# Lecture Notes: Swapping Residues in a Nanobody against a Molybdopterin Converting Factor Subunit

The target is the small subunit of molybdopterin converting factor from Nevskiaceae.

Target sequence: MKITFAFYGGLTRRCQEDPLTLNLPDDAATLGDAIAVLGERFPDAAEALGRAACAVGDQIMSRRNSALEDGMTVALLPPVAGG

Starting nanobody, with residues numbered sequentially along the chain: QVQLQESGGGLVQAGGSLTLSCAVSGLSISGAAMGWFRQAPGKEREFVAAINRSGSSTYYTDSVKGRFTISRDNAKNTVFLQMNSLKPEDTAVYYCAALLLRPGSSDIRKPYDLYWGQGTQVTVSS

Folding the sequences together gives this model.
């Protein structure tokens, strides 16, 4: 399963592979699983990634239990004003 | 120039209701997903509610589900948050956000433009 992440705000500077495509195991079920893998790759951003709102398509979603779909692009929106 | 201006905040007793509005200028919200976030004193900003471009899908954080309703009026270029059964834990500065898909780009590095409002204070007394 391929998931692409787009980083916004201060996450862009912390996550130098922007966008980043991950190949997740087929049994990875949720957006939270994908974000956990992302936090392992960028440990100094892991706390900010845990707080980030996620946008997929035309929806702003914060639910970590949302189901993953192959080819999904997820925007990570930092929890800061103006940015 | 895009601006998002929140209004409708204030002081209210627990159990009360408020309606927040976010008036947008400089872009049409018909192309944007819209959301509300909040930041309580001493805490990080957190997601509250979101609505897609058409209004067909809404999402809420668990602590507000059943009490808060997000809606949009594209003709007025405005998004709303109806807050019922307010609790002291709902006390925060509430921020409106607009997330606009960039048209026509094959480069997906930044698929969205993101805009924030200035915030409006909601205070719920016990």
């Amino acid at each position: 399963m391929k998931i692409t992440f787009a980083f916004y705000g201060g996450l862009t500077r912390r996550c130098q592979e922007d966008p980043l495509t991950l190949n997740l195991p087929d049994d990875a079920a949720t957006l939270g699983d994908a974000i956990a893998v992302l936090g392992e790759r960028f440990p100094d951003a892991a706390e900010a990634l845990g707080r980030a709102a996620c946008a997929v398509g035309d929806q702003i979603m914060s639910r970590r239990n949302s189901a993953l779909e192959d080819g999904m692009t997820v925007a990570l929106l930092p929890p800061v004003a103006g940015g | 120039q895009v601006q998002l201006q929140e209004s409708g905040g204030g002081l209210v007793q627990a159990g009360g209701s408020l309606t927040l509005s976010c008036a947008v200028s400089g872009l049409s919200i018909s192309g944007a997903a819209m959301g509300w976030f909040r930041q309580a004193p001493g805490k990080e900003r957190e997601f509250v509610a979101a609505i897609n471009r058409s209004g067909s899908s809404t999402y809420y954080t668990d602590s507000v589900k059943g009490r808060f309703t997000i809606s949009r009026d594209n003709a007025k270029n405005t998004v709303f948050l109806q807050m019922n059964s307010l609790k002291p834990e709902d006390t925060a500065v509430y921020y409106c956000a607009a997330l606009l898909l960039r048209p026509g780009s094959s480069d997906i590095r930044k698929p969205y433009d993101l805009y924030w409002g200035q915030g409006t204070q909601v205070t719920v007394s016990s």

Every structure and effect below was computed by a structure prediction model, not measured, and real binding may differ.

## 1. Y59D

The first template was the starting nanobody. Y59, in CDR2, lay against the target's Q59 and M61 and hydrogen-bonded to Q59. The swap replaced this large aromatic residue with a small, negatively charged one.

The variant scored level with the template, which stayed as it was. D59 gave up the contacts with Q59 and M61 but formed a salt bridge with the target's R63. The new charge pairing probably made up for the lost aromatic surface.

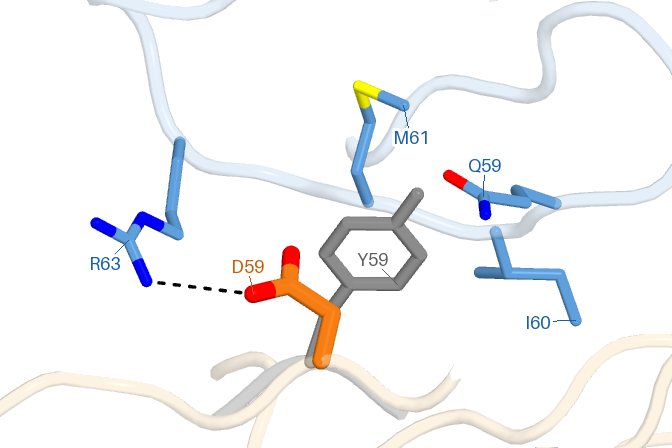
Close-up of Y59D, with the old side chain in gray, the new one in orange and the target's Q59, I60, M61 and R63 in blue. The close-ups each come from a single predicted structure, whose polar contacts are dashed; only those that persist from model to model count as bonds in the text.

## 2. L99A/R109H/Y112T

All three swaps fell in CDR3. L99 sat against the target's I60 and L77, and R109 against P19. Y112 touched Y8, A55, G57 and A75, and hydrogen-bonded to the backbone of G57, while its own backbone bonded to Y8.

This trio scored below the template, a predicted loss, and was dropped. The model was too unsure of the complex for new contacts to be read. Two of the swaps cut away hydrophobic or aromatic surface, which may have contributed, but the round cannot say which swap mattered.

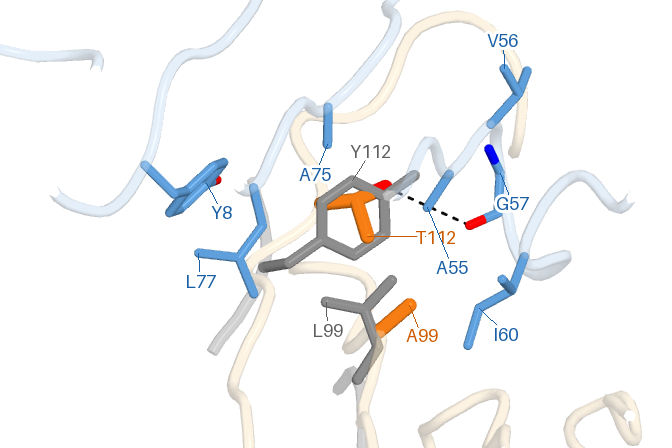
Close-up of Y112T and L99A, with the target's Y8, A55, V56, G57, I60, A75 and L77.

## 3. S28T/I108V/R109T

S28, in CDR1, had no lasting contact with the target. In CDR3, I108 and R109 both rested on the target's P19. The swaps made one small polar exchange, trimmed one hydrophobic side chain and removed one positive charge.

No real change was predicted, and the template was kept. T109 still met P19, while V108 lost its hold there. Elsewhere, F47 gained contact with the target's A53, and S57 lost its hydrogen bond to Q59. The contacts at P19 were probably too modest for these size changes to matter much.

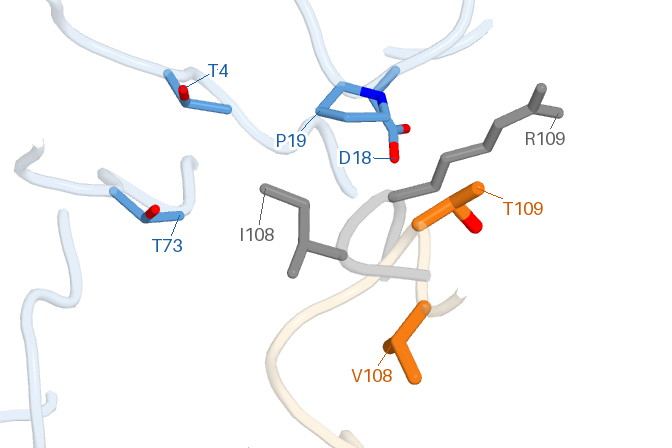
Close-up of R109T and I108V, with the target's T4, D18, P19 and T73.

## 4. Y59D/G104Y/D107G

The swap from round 1 returned with two more in CDR3. Y59 still touched the target's Q59 and M61 and hydrogen-bonded to Q59. Neither G104 nor D107 had a steady contact with the target.

This variant was predicted to bind more tightly, a plain gain, and became the new template. D59 formed a salt bridge with the target's R63, hydrogen-bonded to the backbone of S62 and touched M61. Y104 and G107 still had no steady contact, though S57 now met Q59 and P111 met T73. Since Y59D alone had made no difference, the gain seems to have needed at least one of the CDR3 swaps, but the contacts do not show how.

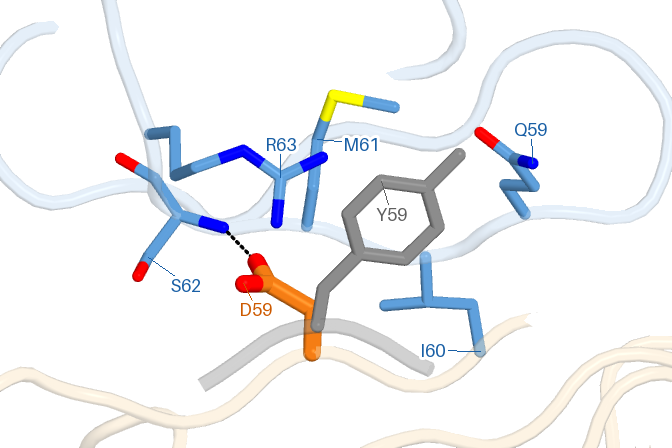
Close-up of Y59D, with the target's Q59, I60, M61, S62 and R63.

## 5. R109P

R109, in CDR3, made only slight contact with the target's P19. Proline is smaller and carries no charge.

The variant scored below the template, which was retained. P109 touched P19 as lightly as R109 had, so the contacts at this position do not explain the predicted loss. Two contacts elsewhere disappeared: S57 with the target's Q59, and L101 with its D58.

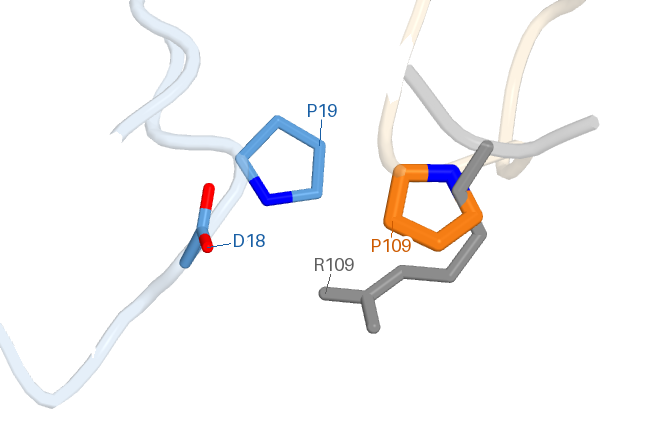
Close-up of R109P, with the target's D18 and P19.

## 6. G35K

G35, in CDR1, had no side chain to offer and only grazed the target's I60. Lysine put a long, positively charged side chain in its place.

A large loss was predicted, and the template did not change. The modelled complex was too uncertain to show what K35 touched. A likely reason is that the added bulk and charge suited neither the space glycine had left nor the hydrophobic I60 beside it.

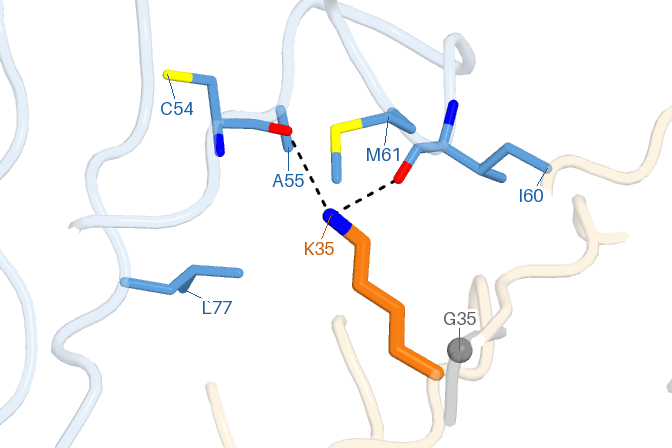
Close-up of G35K, with the target's C54, A55, I60, M61 and L77.

## 7. D59Y/L101S/Y112H

D59 in CDR2 held the target's R63 by a salt bridge, bonded to the backbone of S62 and touched M61. In CDR3, L101 lay against the target's D58. Y112 covered Y8, A55, G57 and A75 and bonded to the backbone of G57, with its own backbone bonded to Y8.

The variant was predicted to bind far more weakly, so all three swaps were discarded. No trustworthy contacts could be read for the new residues. Losing the charge pairing between D59 and R63 may have played a part, but the three swaps cannot be separated.

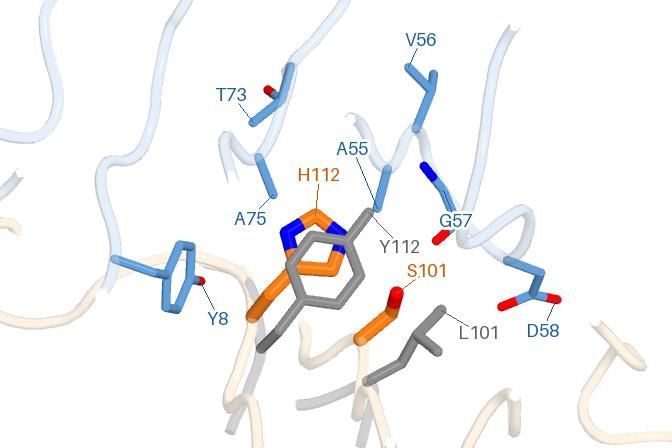
Close-up of Y112H and L101S, with the target's Y8, A55, V56, G57, D58, T73 and A75.

## 8. S57L

S57, in CDR2, both touched the target's Q59 and hydrogen-bonded to it. Leucine is larger and hydrophobic, and its side chain cannot form that bond.

The score was about even with the template's, and S57 stayed. L57 kept its contact with Q59 but lost the hydrogen bond, while R45 gained a contact with the target's A81. The larger side chain's surface may have compensated for the lost polar contact.

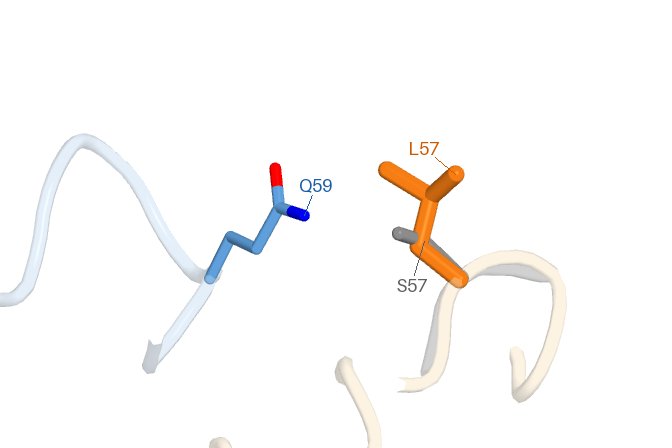
Close-up of S57L, with the target's Q59.

## 9. A50L/K110H/L114Y

A50, in CDR2, sat against the target's I60. In CDR3, K110 formed a salt bridge with the target's D18, hydrogen-bonded to T12 and to the backbone of F7, and touched Y8. L114 also touched Y8.

A large predicted loss followed, and the template stood. The model did not settle on a dependable arrangement, so the new contacts are unknown. Histidine is shorter than lysine and usually less positively charged, which may have weakened the pairing with D18, though the two enlarged side chains could equally be responsible.

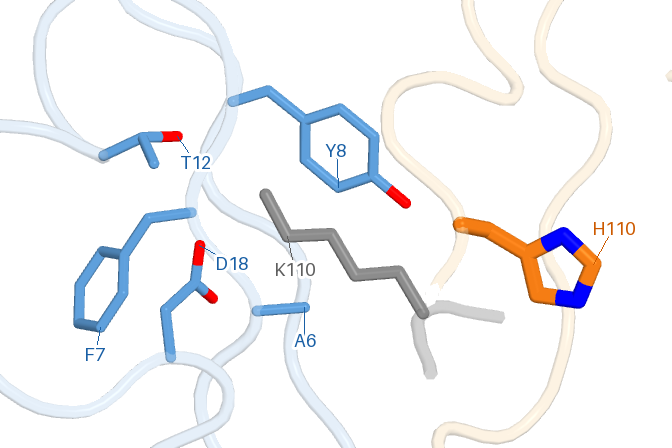
Close-up of K110H, the variant laid onto the earlier design's pose, with the target's A6, F7, Y8, T12 and D18.

## 10. S28T

This CDR1 swap, part of the trio in round 3, was now tried alone. S28 had no steady contact with the target, and threonine differs from it by little more than one methyl group.

The predicted effect was negligible, and S28 was kept. T28 did not reach the target either. Some distant contacts faded, namely S57 with the target's Q59 and D59 with M61 and the backbone of S62, while K65 came near the like-charged R63. A small change at a position away from the target would be expected to matter little.

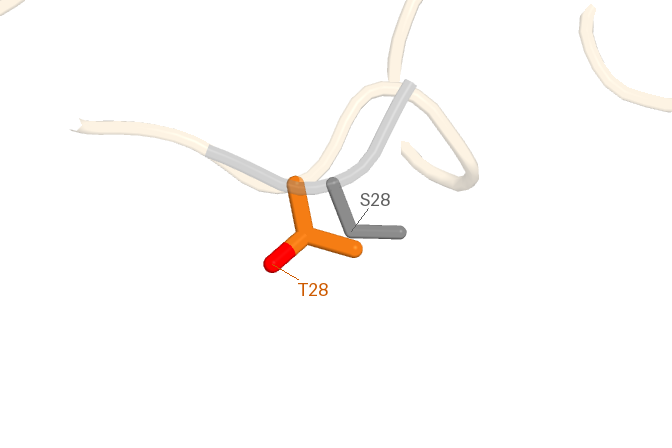
Close-up of S28T, where no target residue is close enough to be drawn.

## 11. L114V

L114, near the end of CDR3, lay against the target's Y8. Valine is also hydrophobic, but slightly smaller.

The variant matched the template without beating it, so L114 remained. V114 touched both Y8 and L77 of the target. E44 gained contact with R51, and K65 came close to R63, while S57 lost Q59 and D59 lost M61 and the backbone of S62. Keeping a hydrophobic side chain of similar size probably explains why so little changed.

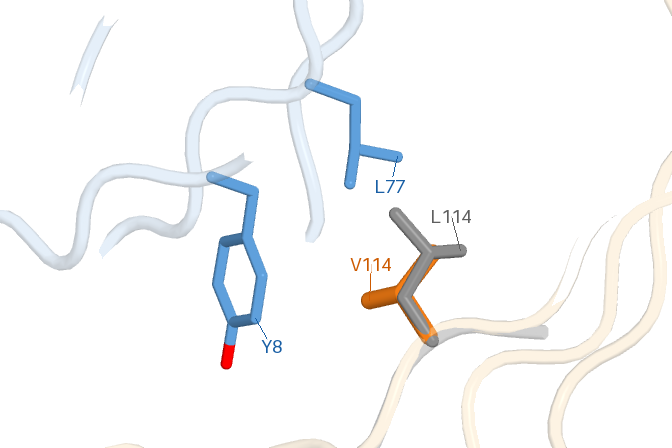
Close-up of L114V, with the target's Y8 and L77.

## 12. D59Y/G107D/D113E

In CDR2, D59 had its salt bridge with the target's R63, its hydrogen bond to the backbone of S62 and its contact with M61. In CDR3, neither G107 nor D113 held any steady contact with the target. Two of the swaps restored starting residues, and the third lengthened an acidic side chain.

The variant scored far below the template and was set aside. Its predicted structure was too uncertain for contacts to be assigned. Loss of the negative charge facing R63 may have contributed, but the other two swaps cannot be excluded.

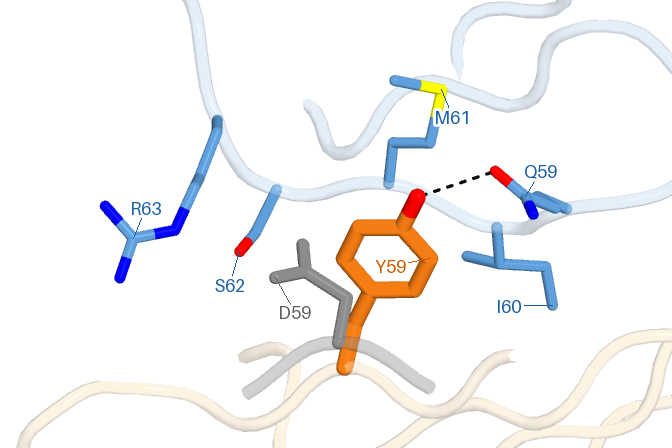
Close-up of D59Y, with the target's Q59, I60, M61, S62 and R63.

## 13. A33S/G35R/R53Y

In CDR1, A33 touched the target's D58 and I60, and G35 only grazed I60. In CDR2, R53 formed a salt bridge with the target's D58 and also bonded to it through its backbone.

This combination was predicted to bind far more weakly, leaving the template in place. No reliable contacts emerged for the three new residues. Tyrosine cannot replace arginine's positive charge opposite D58, one plausible cause among several, since bulk and charge were also added at position 35.

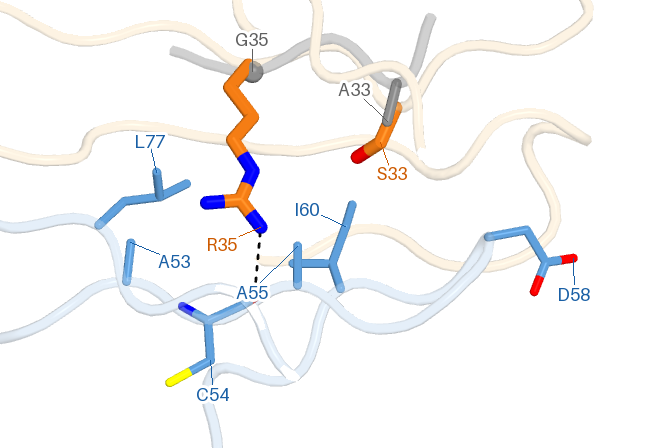
Close-up of G35R and A33S, with the target's A53, C54, A55, D58, I60 and L77.

## 14. K110N

Here K110, in CDR3, was swapped alone. It held the target's D18 by a salt bridge, hydrogen-bonded to T12 and to the backbone of F7, and touched Y8. Asparagine is polar but shorter, and has no charge.

The predicted loss was large, and K110 was kept. The model gave no dependable placement for N110. The likeliest reason is the missing positive charge opposite D18, and because nothing else was altered, the effect belongs to this position.

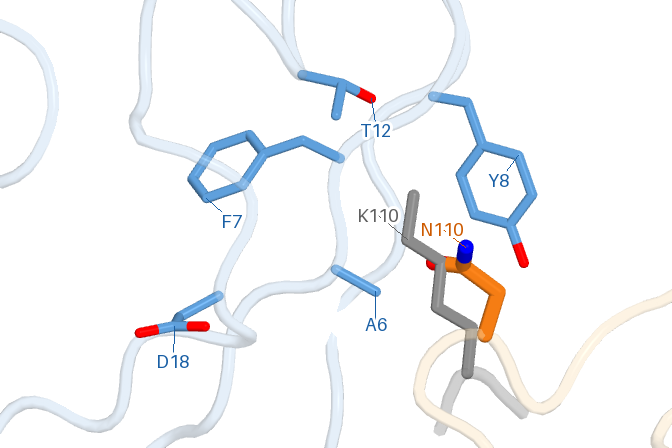
Close-up of K110N, with the target's A6, F7, Y8, T12 and D18.

## 15. D113S

D113, late in CDR3, had no steady contact with the target. Serine replaced its negative charge with a small, neutral, polar side chain.

The variant scored far above the template and took its place. S113 did not touch the target either, but the predicted pose shifted. F37 gained contact with the target's S62, F47 with R63 and N52 with Q59, while E44 lost P79, N52 lost D58 and S57 lost its hydrogen bond to Q59. The swap itself accounts for the predicted gain, but the contacts do not reveal how it worked.

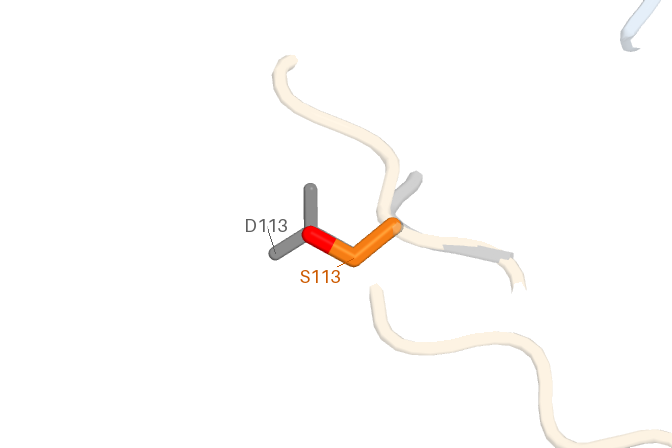
Close-up of D113S, with the old binder laid onto the new pose and no target residue close enough to be drawn.

## 16. G35N/L101K/L114I

In the new template, G35 of CDR1 still only grazed the target's I60. In CDR3, L101 lay against D58 and L114 against L77.

A large loss was predicted, and none of the swaps was carried forward. The new contacts could not be read with any confidence. Asparagine added size and polarity beside hydrophobic I60, which may have hurt, but the other two changes leave the cause open.

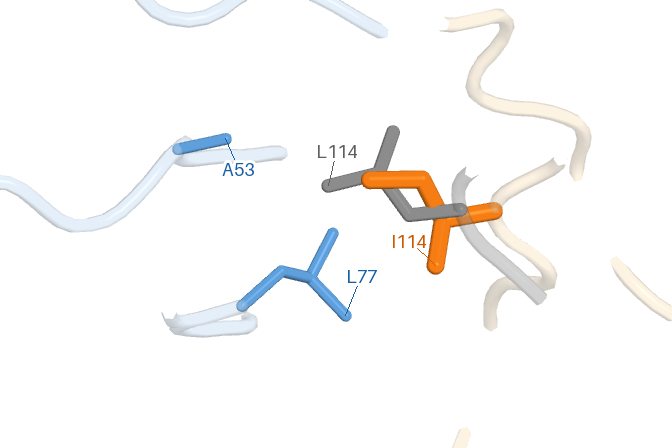
Close-up of L114I, with the target's A53 and L77.

## 17. A33K

A33, a small CDR1 residue, sat against the target's I60. Lysine is much longer and positively charged.

The variant was predicted to bind far more weakly, and A33 stayed. The model could not place K33 reliably. Putting a long, charged side chain where a small nonpolar one had met I60 is the probable problem.

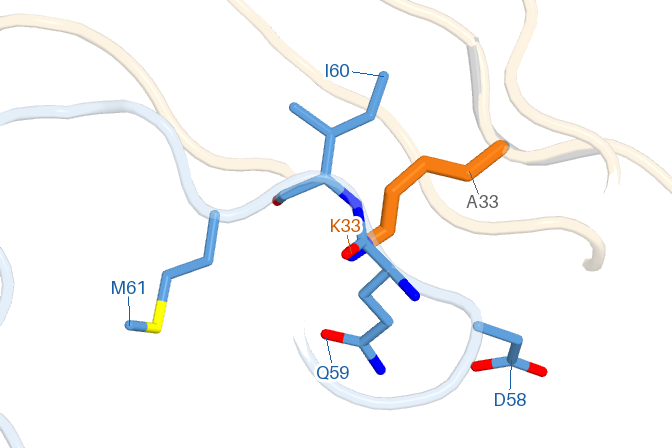
Close-up of A33K, the variant laid onto the earlier design's pose, with the target's D58, Q59, I60 and M61.

## 18. N52L

N52, in CDR2, rested against the target's Q59, one polar residue beside another. Leucine is similar in size but hydrophobic.

The swap scored far below the template, which was left unchanged. No firm contacts could be assigned to L52. The loss of polarity next to Q59 may be the reason, though without a clear pose this remains a tentative reading.

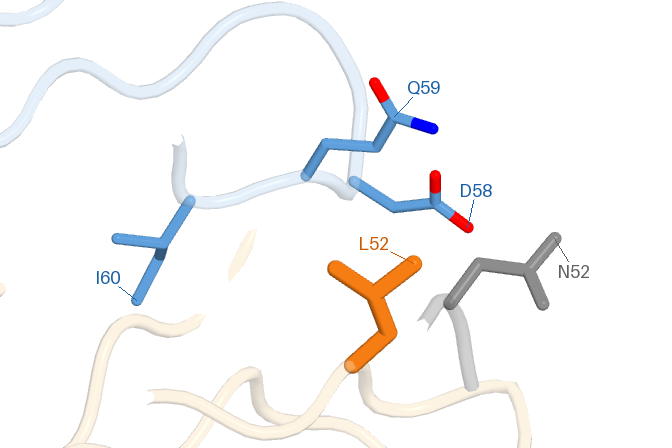
Close-up of N52L, with the target's D58, Q59 and I60.

## 19. D59Y/R109T/S113D

D59 in CDR2 held the target's R63 by a salt bridge. In the shifted pose, R109 of CDR3 now formed a salt bridge with D18, hydrogen-bonded to the backbone of F7 and touched Y8. S113 had no steady contact with the target.

Another large loss was predicted, and the template survived intact. Y59 touched M61, S62 and R63 and hydrogen-bonded to the backbone of R63, but T109 and D113 made no steady contact. The pose moved again: F37 lost S62, F47 lost R63 and N52 lost Q59, while E44 and R45 gained contacts around P79 and A81. Losing two salt bridges probably hurt, although the separate effect of S113D cannot be told.

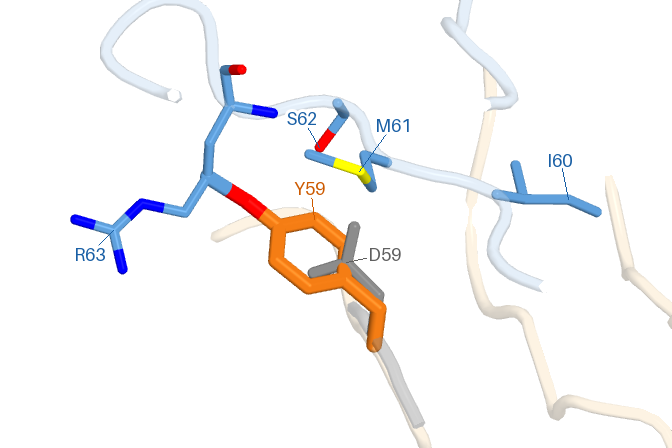
Close-up of D59Y, with the old binder laid onto the new pose and the target's I60, M61, S62 and R63.

## The overall best design

The template set in round 15 was the overall best. It differs from the starting nanobody by Y59D, G104Y, D107G and D113S, and it is predicted to bind far more tightly, with moderate confidence in its interface.

Final sequence: QVQLQESGGGLVQAGGSLTLSCAVSGLSISGAAMGWFRQAPGKEREFVAAINRSGSSTDYTDSVKGRFTISRDNAKNTVFLQMNSLKPEDTAVYYCAALLLRPYSSGIRKPYSLYWGQGTQVTVSS

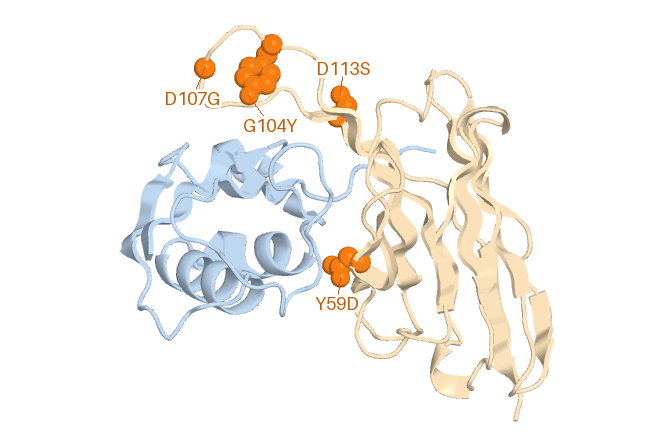
The whole final complex, with the target in pale blue, the binder in pale orange and the side chains that differ from the start as orange spheres.

## What this target wants from a binder

The predictions favor a compact nonpolar patch around the target's I60, A55 and L77. A33, A50, F47 and L99 meet I60, and small residues suit positions 33 and 35 best: lysine at either one, tried alone, brought a large predicted loss. Y112 adds aromatic surface and a hydrogen bond to the backbone of G57. Its replacements by threonine and histidine both lost, though always alongside other swaps. At 114, leucine and valine scored alike, while isoleucine and tyrosine were tried only in losing combinations.

Around this patch, the target offers charges to pair with. R53 faces D58, and D59 faces R63. Aspartate at 59 was neutral alone and part of a gain in company, and every return to tyrosine came with other swaps and a large predicted loss. D18 wants a positive partner: K110 in the earlier pose, where asparagine alone was costly, and R109 in the final one. Proline at 109 also scored worse. N52 is best left polar, since leucine there was heavily penalized.

Position 113 teaches a different lesson. It never touches the target, yet serine there brought a large predicted gain, and both later-template variants with an acid other than the original, or with the original restored, lost in company with other swaps. An acid at 113 therefore looks worth avoiding, for reasons the contacts leave open. By contrast, S28T and S57L made little difference, so effort is better spent elsewhere. Above all, the predictions advise against long charged side chains beside I60, and against removing the charges that face D18, D58 and R63.